# Editing an antibody Fv against an SCP2 domain-containing protein

The binder covers a patch where helices, short loops and neighbouring strands meet, mixing exposed hydrophobic side chains with charged ones. The target is an SCP2 domain-containing protein from Candidatus Thermoplasmatota. All structures and binding effects here are computed, not measured.

Target sequence: MQYVREKLEEARRILAERPELAERLRKRPRKALIRVGEEELLLDTATLEELDSGEPDIVLETDEETFWSIVRGELDAGVAYLSGRVRVKASLADKVYFGKVLKTILEEKA

Starting Fv: VH: EVQLVESGGGLVQPGGSLRLSCAASGFTFSDYDMTWVRQAPGKGLEWVSVIYDLGYIFYADSVKGRFTISRHNSKNTLFLQMNSLRAEDTAVYYCARVGFYYEFDVWGQGTTVTVSS VL: DIQMTQSPSSLSASVGDRVTITCRASQSNSNDLNWYQQKPGKAPKLLIFAASTLQTGAPSRFSGSGSGTDFTLTISSLQPEDFATYYCQQFYYPGSYTFGQGTKLEIK

Backbone model:
Amino acid sequence: MQYVREKLEEARRILAERPELAERLRKRPRKALIRVGEEELLLDTATLEELDSGEPDIVLETDEETFWSIVRGELDAGVAYLSGRVRVKASLADKVYFGKVLKTILEEKA
Amino acid sequence: EVQLVESGGGLVQPGGSLRLSCAASGFTFSDYDMTWVRQAPGKGLEWVSVIYDLGYIFYADSVKGRFTISRHNSKNTLFLQMNSLRAEDTAVYYCARVGFYYEFDVWGQGTTVTVSS
Amino acid sequence: DIQMTQSPSSLSASVGDRVTITCRASQSNSNDLNWYQQKPGKAPKLLIFAASTLQTGAPSRFSGSGSGTDFTLTISSLQPEDFATYYCQQFYYPGSYTFGQGTKLEIK
Repeated sequence: MQYVREKLEEARRILAERPELAERLRKRPRKALIRVGEEELLLDTATLEELDSGEPDIVLETDEETFWSIVRGELDAGVAYLSGRVRVKASLADKVYFGKVLKTILEEKA
Repeated sequence: EVQLVESGGGLVQPGGSLRLSCAASGFTFSDYDMTWVRQAPGKGLEWVSVIYDLGYIFYADSVKGRFTISRHNSKNTLFLQMNSLRAEDTAVYYCARVGFYYEFDVWGQGTTVTVSS
Repeated sequence: DIQMTQSPSSLSASVGDRVTITCRASQSNSNDLNWYQQKPGKAPKLLIFAASTLQTGAPSRFSGSGSGTDFTLTISSLQPEDFATYYCQQFYYPGSYTFGQGTKLEIK
């Protein structure tokens, strides 16, 4: 999970430079449980800070190979979702909202 | 209690149409992918179609272009519009809920479609 | 086309026997294979999901194992109520699902 934490730090720095995107995250705070392989991390989606405990609103599950493929740009996140390599348990509204936020972030280049 | 109840089956001639319905209760219908599975008399299970909560739709090749899956989330209802029916479409049709690991964790009782001259 | 082949197609066994049913996929996709039990005239019922996780309410004598292309359902001590047909199932991209042909288990 250290790599995931490093990516979260990078995302927090990006959001500090993108206040409109940061505000979109803050409008809909959720607890997201992120599983990569055998390890997991609980995240506050509004701040991208790790939480010690709480019942998740969102569960995202993938394996290490898939995680790395997405991060390296070798696998599209949408294809990973449709192929079942990334699994999401969330309400429909949360899927739509956070999917839009993620798409916006990914389409914007520094 | 999580429950799925199919209706709309019956006897139809080849080339005809039927619309199947699946009424869902006991869970937040809009949060789940939903599927149709059929079983011809004396045969195994055959997947027919899936509709995601996000609106993605997929069909088995055997029904593509003839069947249309849809959902009405405010009415907790899944549909299968079946057109250009053939004798090989004769089956019991089940609706099912799709779970996190792509398992079909809740099934209806089935509705029987018979396509015969 | 992805095919899932179950073996055997049918078998007969006695109460108390250990029964093994296999499912082989023509292509590996994920290790999440699901097993269903169907009794005559009834809808199928989920028994095992994600290859080895027993569904709530399913008897502990059922277990699942396997990965890649080869998966196994085991009944450790067969009971009279286990007379049924058993199906394996997997998801395949893009958006399709495939069932095995089924295994009919008859109790002597």

Numbering is sequential along each chain. Binder residues are marked heavy or light; all others belong to the target. The starting Fv is the first lead.

## Design 1: light S30→W + light F91→V

Light S30, in CDR-L1, grazes R87, and light F91, in CDR-L3, rests on S83. Set against the current lead, the variant's predicted binding is far inferior. No reliable pose emerges, so contacts cannot explain the loss.

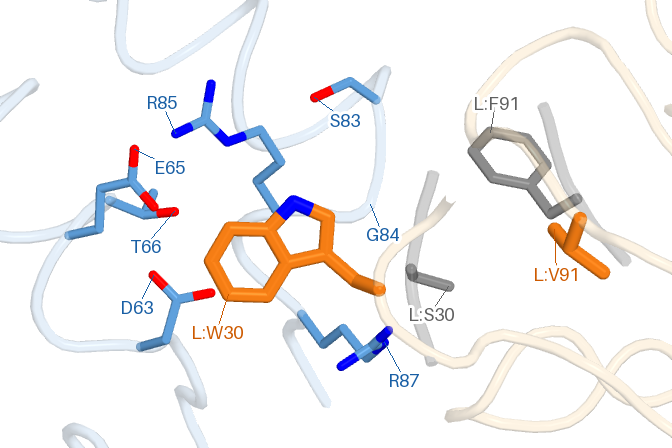
Light S30→W + light F91→V overlaid on the earlier pose near S83 and R87, with old side chains gray, new ones orange and target residues blue. Throughout, dashed lines are the polar contacts of just the one model drawn; the discussion ignores those that don't recur across predictions.

## Design 2: light S30→W

The small serine beside R87 becomes tryptophan, this time alone. Following this edit, the Fv is predicted to bind much more weakly. Its placement is again uncertain; the bulky indole may not fit these surroundings.

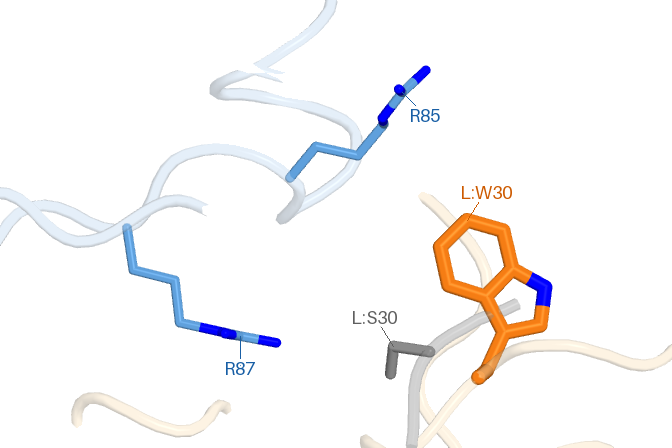
Light S30→W overlaid on the earlier pose, beside R85 and R87.

## Design 3: heavy Y52→L

Heavy Y52, in CDR-H2, lies against the helical residues Y81 and L82. With leucine logged here, modelled affinity worsens sharply. There is no dependable pose, but the starting Fv may rely on the ring to cover this hydrophobic spot.

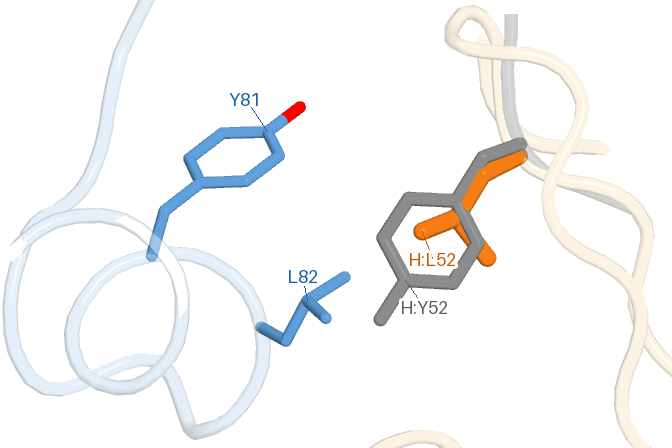
Heavy Y52→L overlaid on the earlier pose, beside Y81 and L82.

## Design 4: heavy S30→T + light D32→G

Heavy S30, in CDR-H1, brushes L92, while light D32, in CDR-L1, forms a salt bridge with R87. Computed verdict: a gain, making this the current lead.

Heavy T30 still only brushes L92, and light G32 makes no lasting contact, so the contacts do not explain the gain. Perhaps the salt bridge does not repay the cost of stripping water from its charges, but neither edit is tested alone.

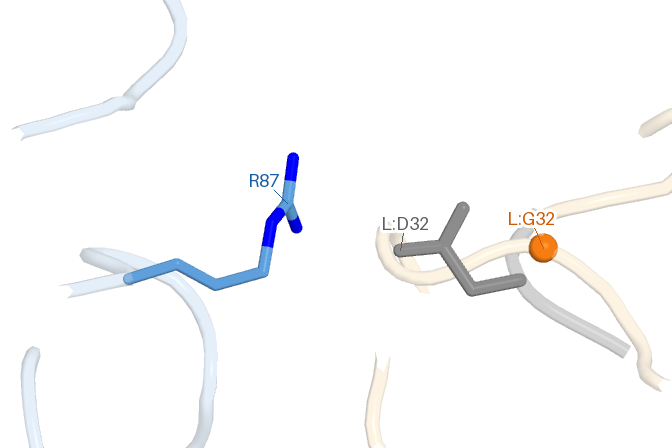
Light D32→G beside R87.

## Design 5: heavy D53→N + heavy F100→Y + light Y93→G

Heavy D53, in CDR-H2, touches L92 and pairs with the charge of K95. Heavy F100, in CDR-H3, covers strand residues E61, R87, V88 and K89; light Y93, in CDR-L3, meets L82 and S83. If these edits are introduced, binding is expected to stay about the same, so the current lead stands.

Heavy N53 hydrogen-bonds to K95. Heavy Y100 gains a hydrogen bond to E61 as heavy Y101 loses one, and light P94 meets L82 as light G93 nearly loses contact. These exchanges plausibly cancel.

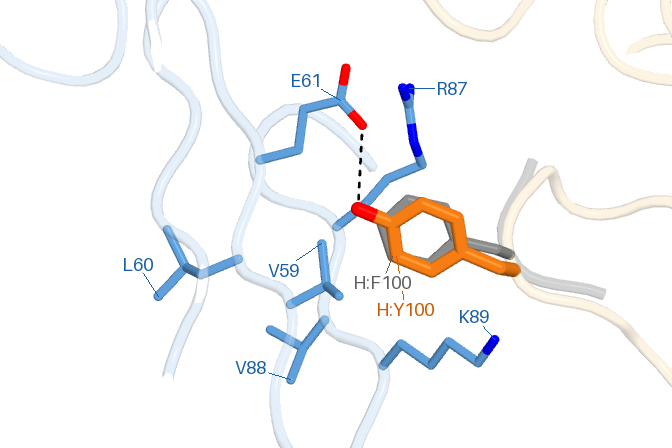
Heavy F100→Y among E61, R87, V88 and K89.

## Design 6: heavy Y52→L + heavy D53→Q + light S30→W

Heavy Y52 covers Y81 and L82, heavy D53 holds its salt bridge to K95, and light S30 skims G84, R85 and R87. The variant shows improved predicted binding and becomes the current lead.

Light W30 spreads across E61, T62, D63, R85 and R87. Heavy Q53, longer than aspartate, hydrogen-bonds to both K95 and the A90 backbone. Heavy L52 contributes little contact, heavy D31 loses its bond to the L92 backbone, and light Y93 leaves L82.

Two of these edits fare badly alone in the starting Fv, so context matters. Light G32 may make room for the indole, or heavy Q53 may offset the lost tyrosine; neither idea is isolated.

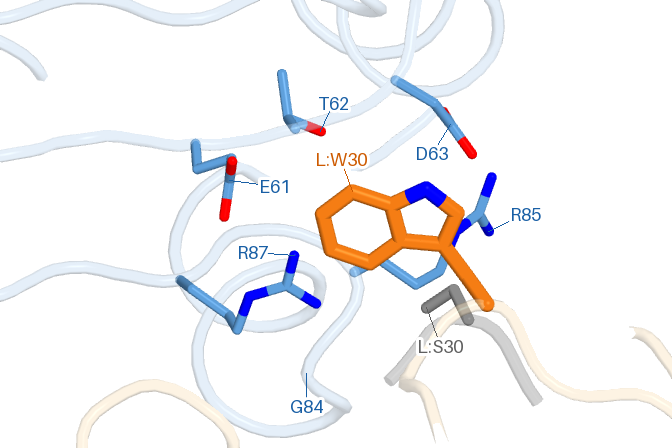
Light S30→W with E61, T62, D63, R85 and R87.

## Design 7: heavy L52→S + heavy F100→L + light W30→Y

Heavy L52 grazes Y81 and L82, while heavy F100 and light W30 both cover E61, R87 and nearby residues. Compared with the current lead, modelled binding is far inferior. No trustworthy pose results. Shrinking all three side chains probably removes too much packing surface.

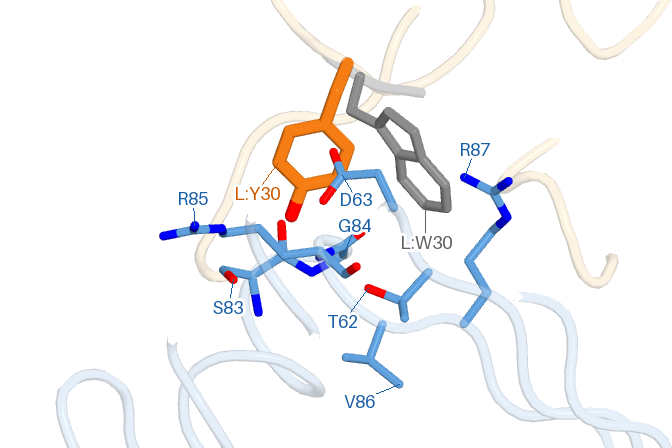
Light W30→Y overlaid on the earlier pose, near T62, D63 and R87.

## Design 8: light G95→R

Light G95, in CDR-L3, only just reaches L82. Following the change to arginine, the Fv is predicted to bind more strongly, and this becomes the current lead.

Light R95 hydrogen-bonds to the backbones of Y81 and L82, makes a backbone-to-backbone bond with S83, and lies against S83 and G84. Heavy Y102 gains a bond to the G84 backbone as light N31 loses one, and heavy Y101 releases its bond to E61. Arginine likely suits this spot because the end of a helix exposes carbonyl oxygens that welcome a positively charged donor.

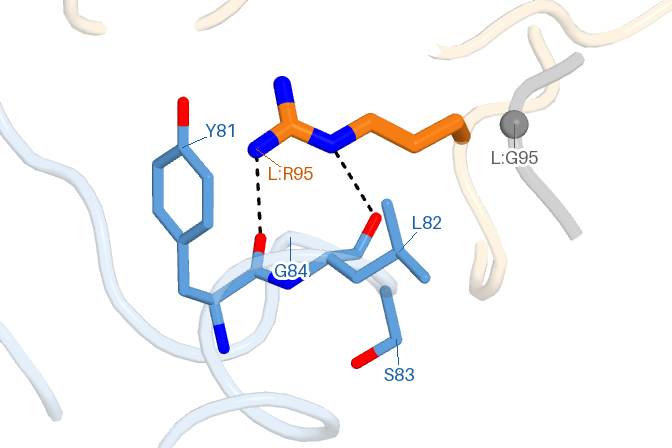
Light G95→R with Y81, L82, S83 and G84.

## Design 9: heavy D31→Y + heavy L52→V

Heavy D31, in CDR-H1, sits against S91, and heavy L52 skims L82. Predicted verdict: a large loss.

Heavy Y31 still meets S91, and heavy V52 grazes Y81. Elsewhere, heavy T30 loses its packing with L92 and heavy Y102 its bond to G84, although some earlier bonds return. The edits may shift how the whole Fv sits.

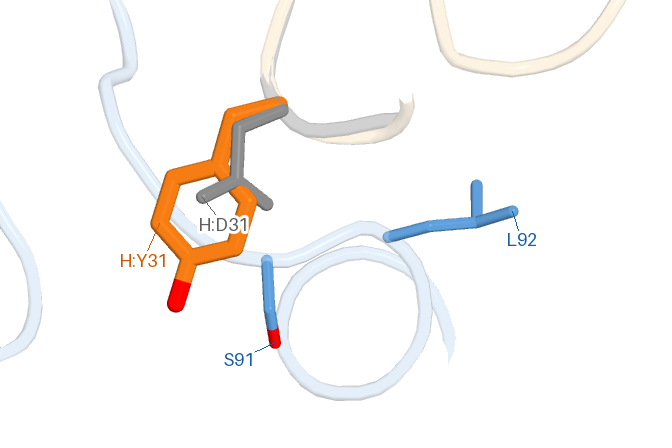
Heavy D31→Y beside S91 and L92.

## Design 10: heavy Q53→D + light W30→S + light F91→K

Heavy Q53 bonds to A90 and K95, light W30 covers E61 through D63 and R87, and light F91 rests on G84. If all three are replaced, binding is expected to weaken greatly. The pose is unresolved. The two reversions presumably give up useful contacts, and lysine may bring unwelcome charge near R85 and R87.

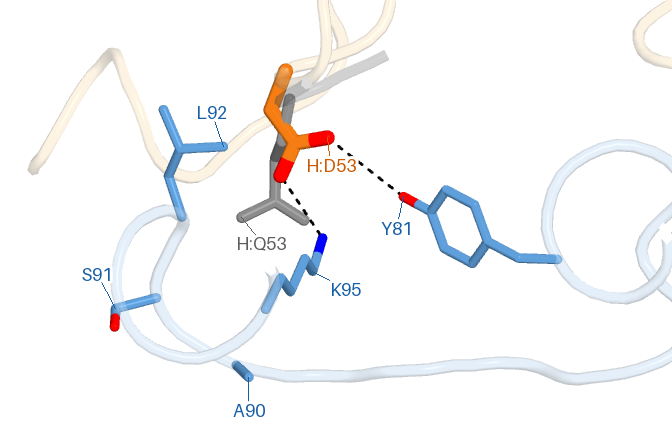
Heavy Q53→D overlaid on the earlier pose, near A90, L92 and K95.

## Design 11: heavy T30→K + heavy Q53→Y + light F91→I

In the current lead, heavy T30 lies against L92, heavy Q53 links A90 and K95, and light F91 meets G84. The variant shows greatly reduced computed binding.

Heavy Y53 keeps a hydrogen bond to K95 but not to A90. Heavy K30 and light I91 make only glancing contact, and light R95 loses its hold on S83. New backbone bonds elsewhere apparently cannot offset this loosening on both chains.

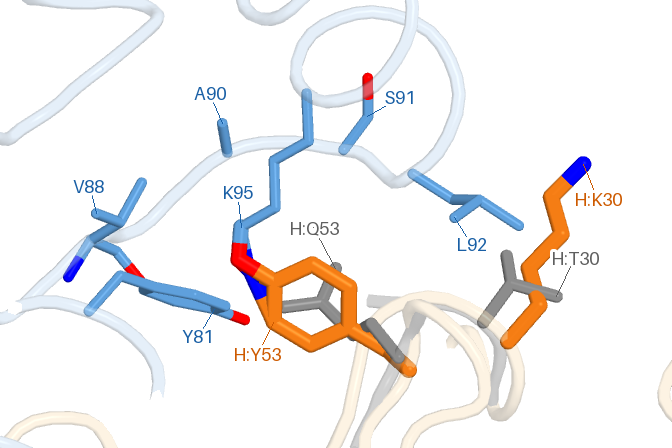
Heavy Q53→Y + heavy T30→K near A90, L92 and K95.

## Design 12: heavy L52→R

Heavy L52 has just a marginal contact with L82. Set against the current lead, the arginine variant is far inferior in predicted binding. No credible pose is found. A long, charged side chain may be hard to accommodate beside Y81 and L82.

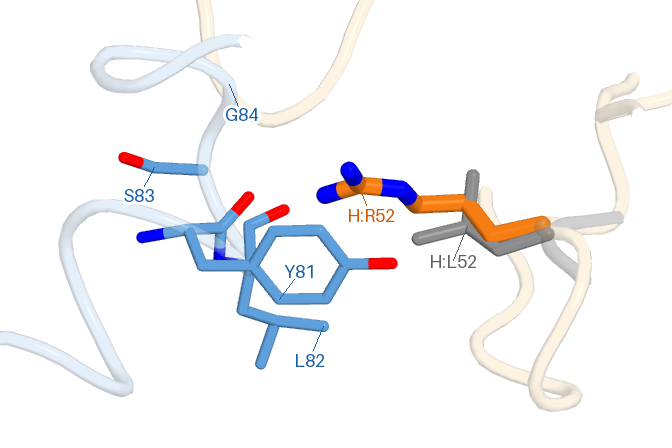
Heavy L52→R overlaid on the earlier pose, near Y81 and L82.

## Design 13: light F91→K + light Y93→F + light P94→S

Light F91 touches G84, light Y93 covers G84 and R85, and light P94 meets S83. Following these edits, the Fv is modelled to bind far more weakly. Its position is uncertain. Adding charge while removing proline's rigidity could disturb CDR-L3, though no single edit can be blamed.

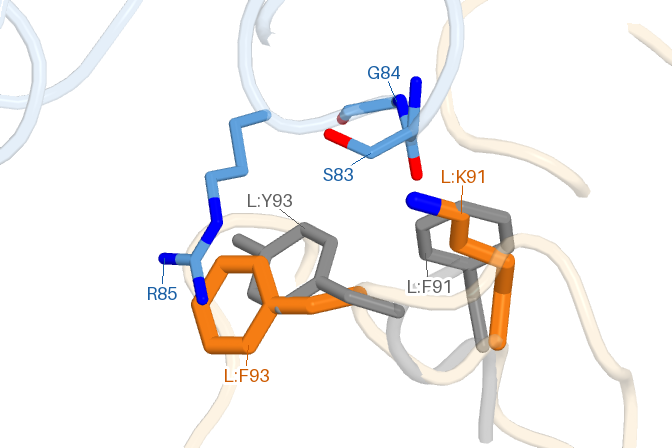
Light Y93→F + light F91→K overlaid on the earlier pose, beside S83, G84 and R85.

## Design 14: heavy L54→T

Heavy L54, in CDR-H2, nestles against Y81 and L92. With threonine logged here, predicted affinity worsens steeply. Heavy T54 scarcely reaches either residue, and heavy T30 also loses its packing with L92. Threonine is probably too short and polar to span this hydrophobic pair.

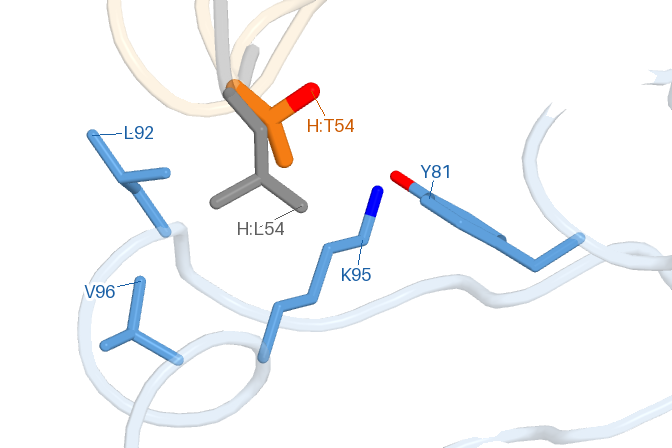
Heavy L54→T among Y81, L92, K95 and V96.

## Design 15: heavy Y102→L + light R95→K

Heavy Y102, in CDR-H3, bonds to the G84 backbone and leans on R87; light R95 engages the backbone from Y81 to S83. Computed verdict: a large loss.

Heavy L102 merely brushes G84, and light K95 has no stable contact. Leucine lacks tyrosine's hydroxyl, and lysine lacks arginine's spread of donors, suggesting that hydrogen-bond geometry matters beyond charge.

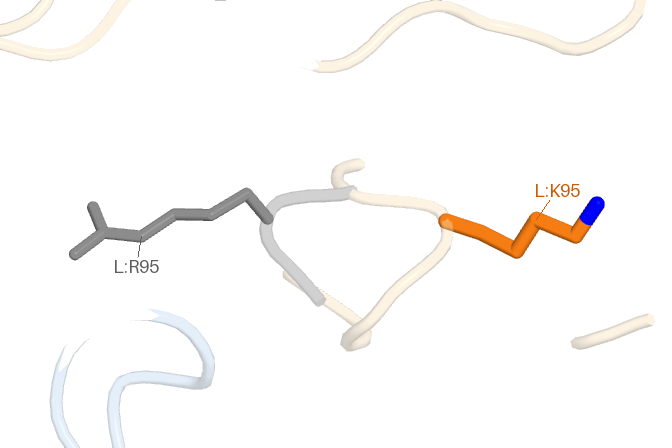
Light R95→K, with the old binder overlaid on the new pose and no target residue near enough to draw.

## The final design and what the target wants

Design 8 is the best overall, with a confidently modelled interface and far better predicted binding than the start. It carries heavy S30→T + heavy Y52→L + heavy D53→Q + light S30→W + light D32→G + light G95→R.

Final Fv: VH: EVQLVESGGGLVQPGGSLRLSCAASGFTFTDYDMTWVRQAPGKGLEWVSVILQLGYIFYADSVKGRFTISRHNSKNTLFLQMNSLRAEDTAVYYCARVGFYYEFDVWGQGTTVTVSS VL: DIQMTQSPSSLSASVGDRVTITCRASQSNWNGLNWYQQKPGKAPKLLIFAASTLQTGAPSRFSGSGSGTDFTLTISSLQPEDFATYYCQQFYYPRSYTFGQGTKLEIK

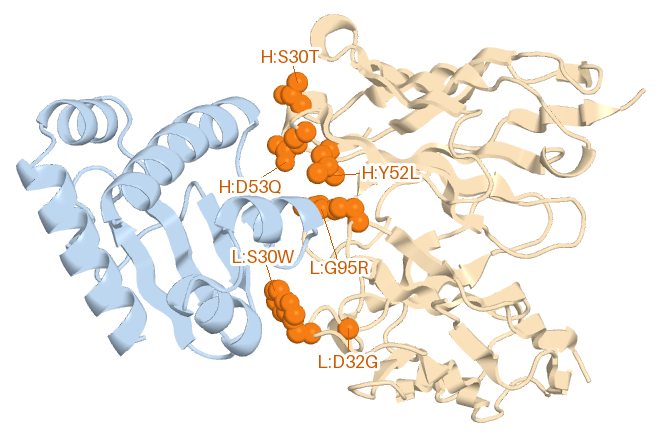
The final complex, with the target pale blue, the binder pale orange and side chains that differ from the start as orange spheres.

The predictions most clearly favor arginine at light 95, bonding to the backbone of Y81 through S83, and a hydrophobic leucine at heavy 54, spanning Y81 and L92. Single edits support both.

Combined edits suggest a preference for aromatics at heavy 100 and heavy 102, over the strands and G84, and for glutamine at heavy 53, reaching both A90 and K95. Tryptophan at light 30 is favored only in the company of other edits, here including light G32 and heavy Q53.

The predictions argue against arginine at heavy 52 and a short polar residue at heavy 54. Replacing light F91 also looks risky, though it is never tested alone. Overall, they favor broad packing and hydrogen bonds to exposed backbone, while both starting salt bridges appear dispensable.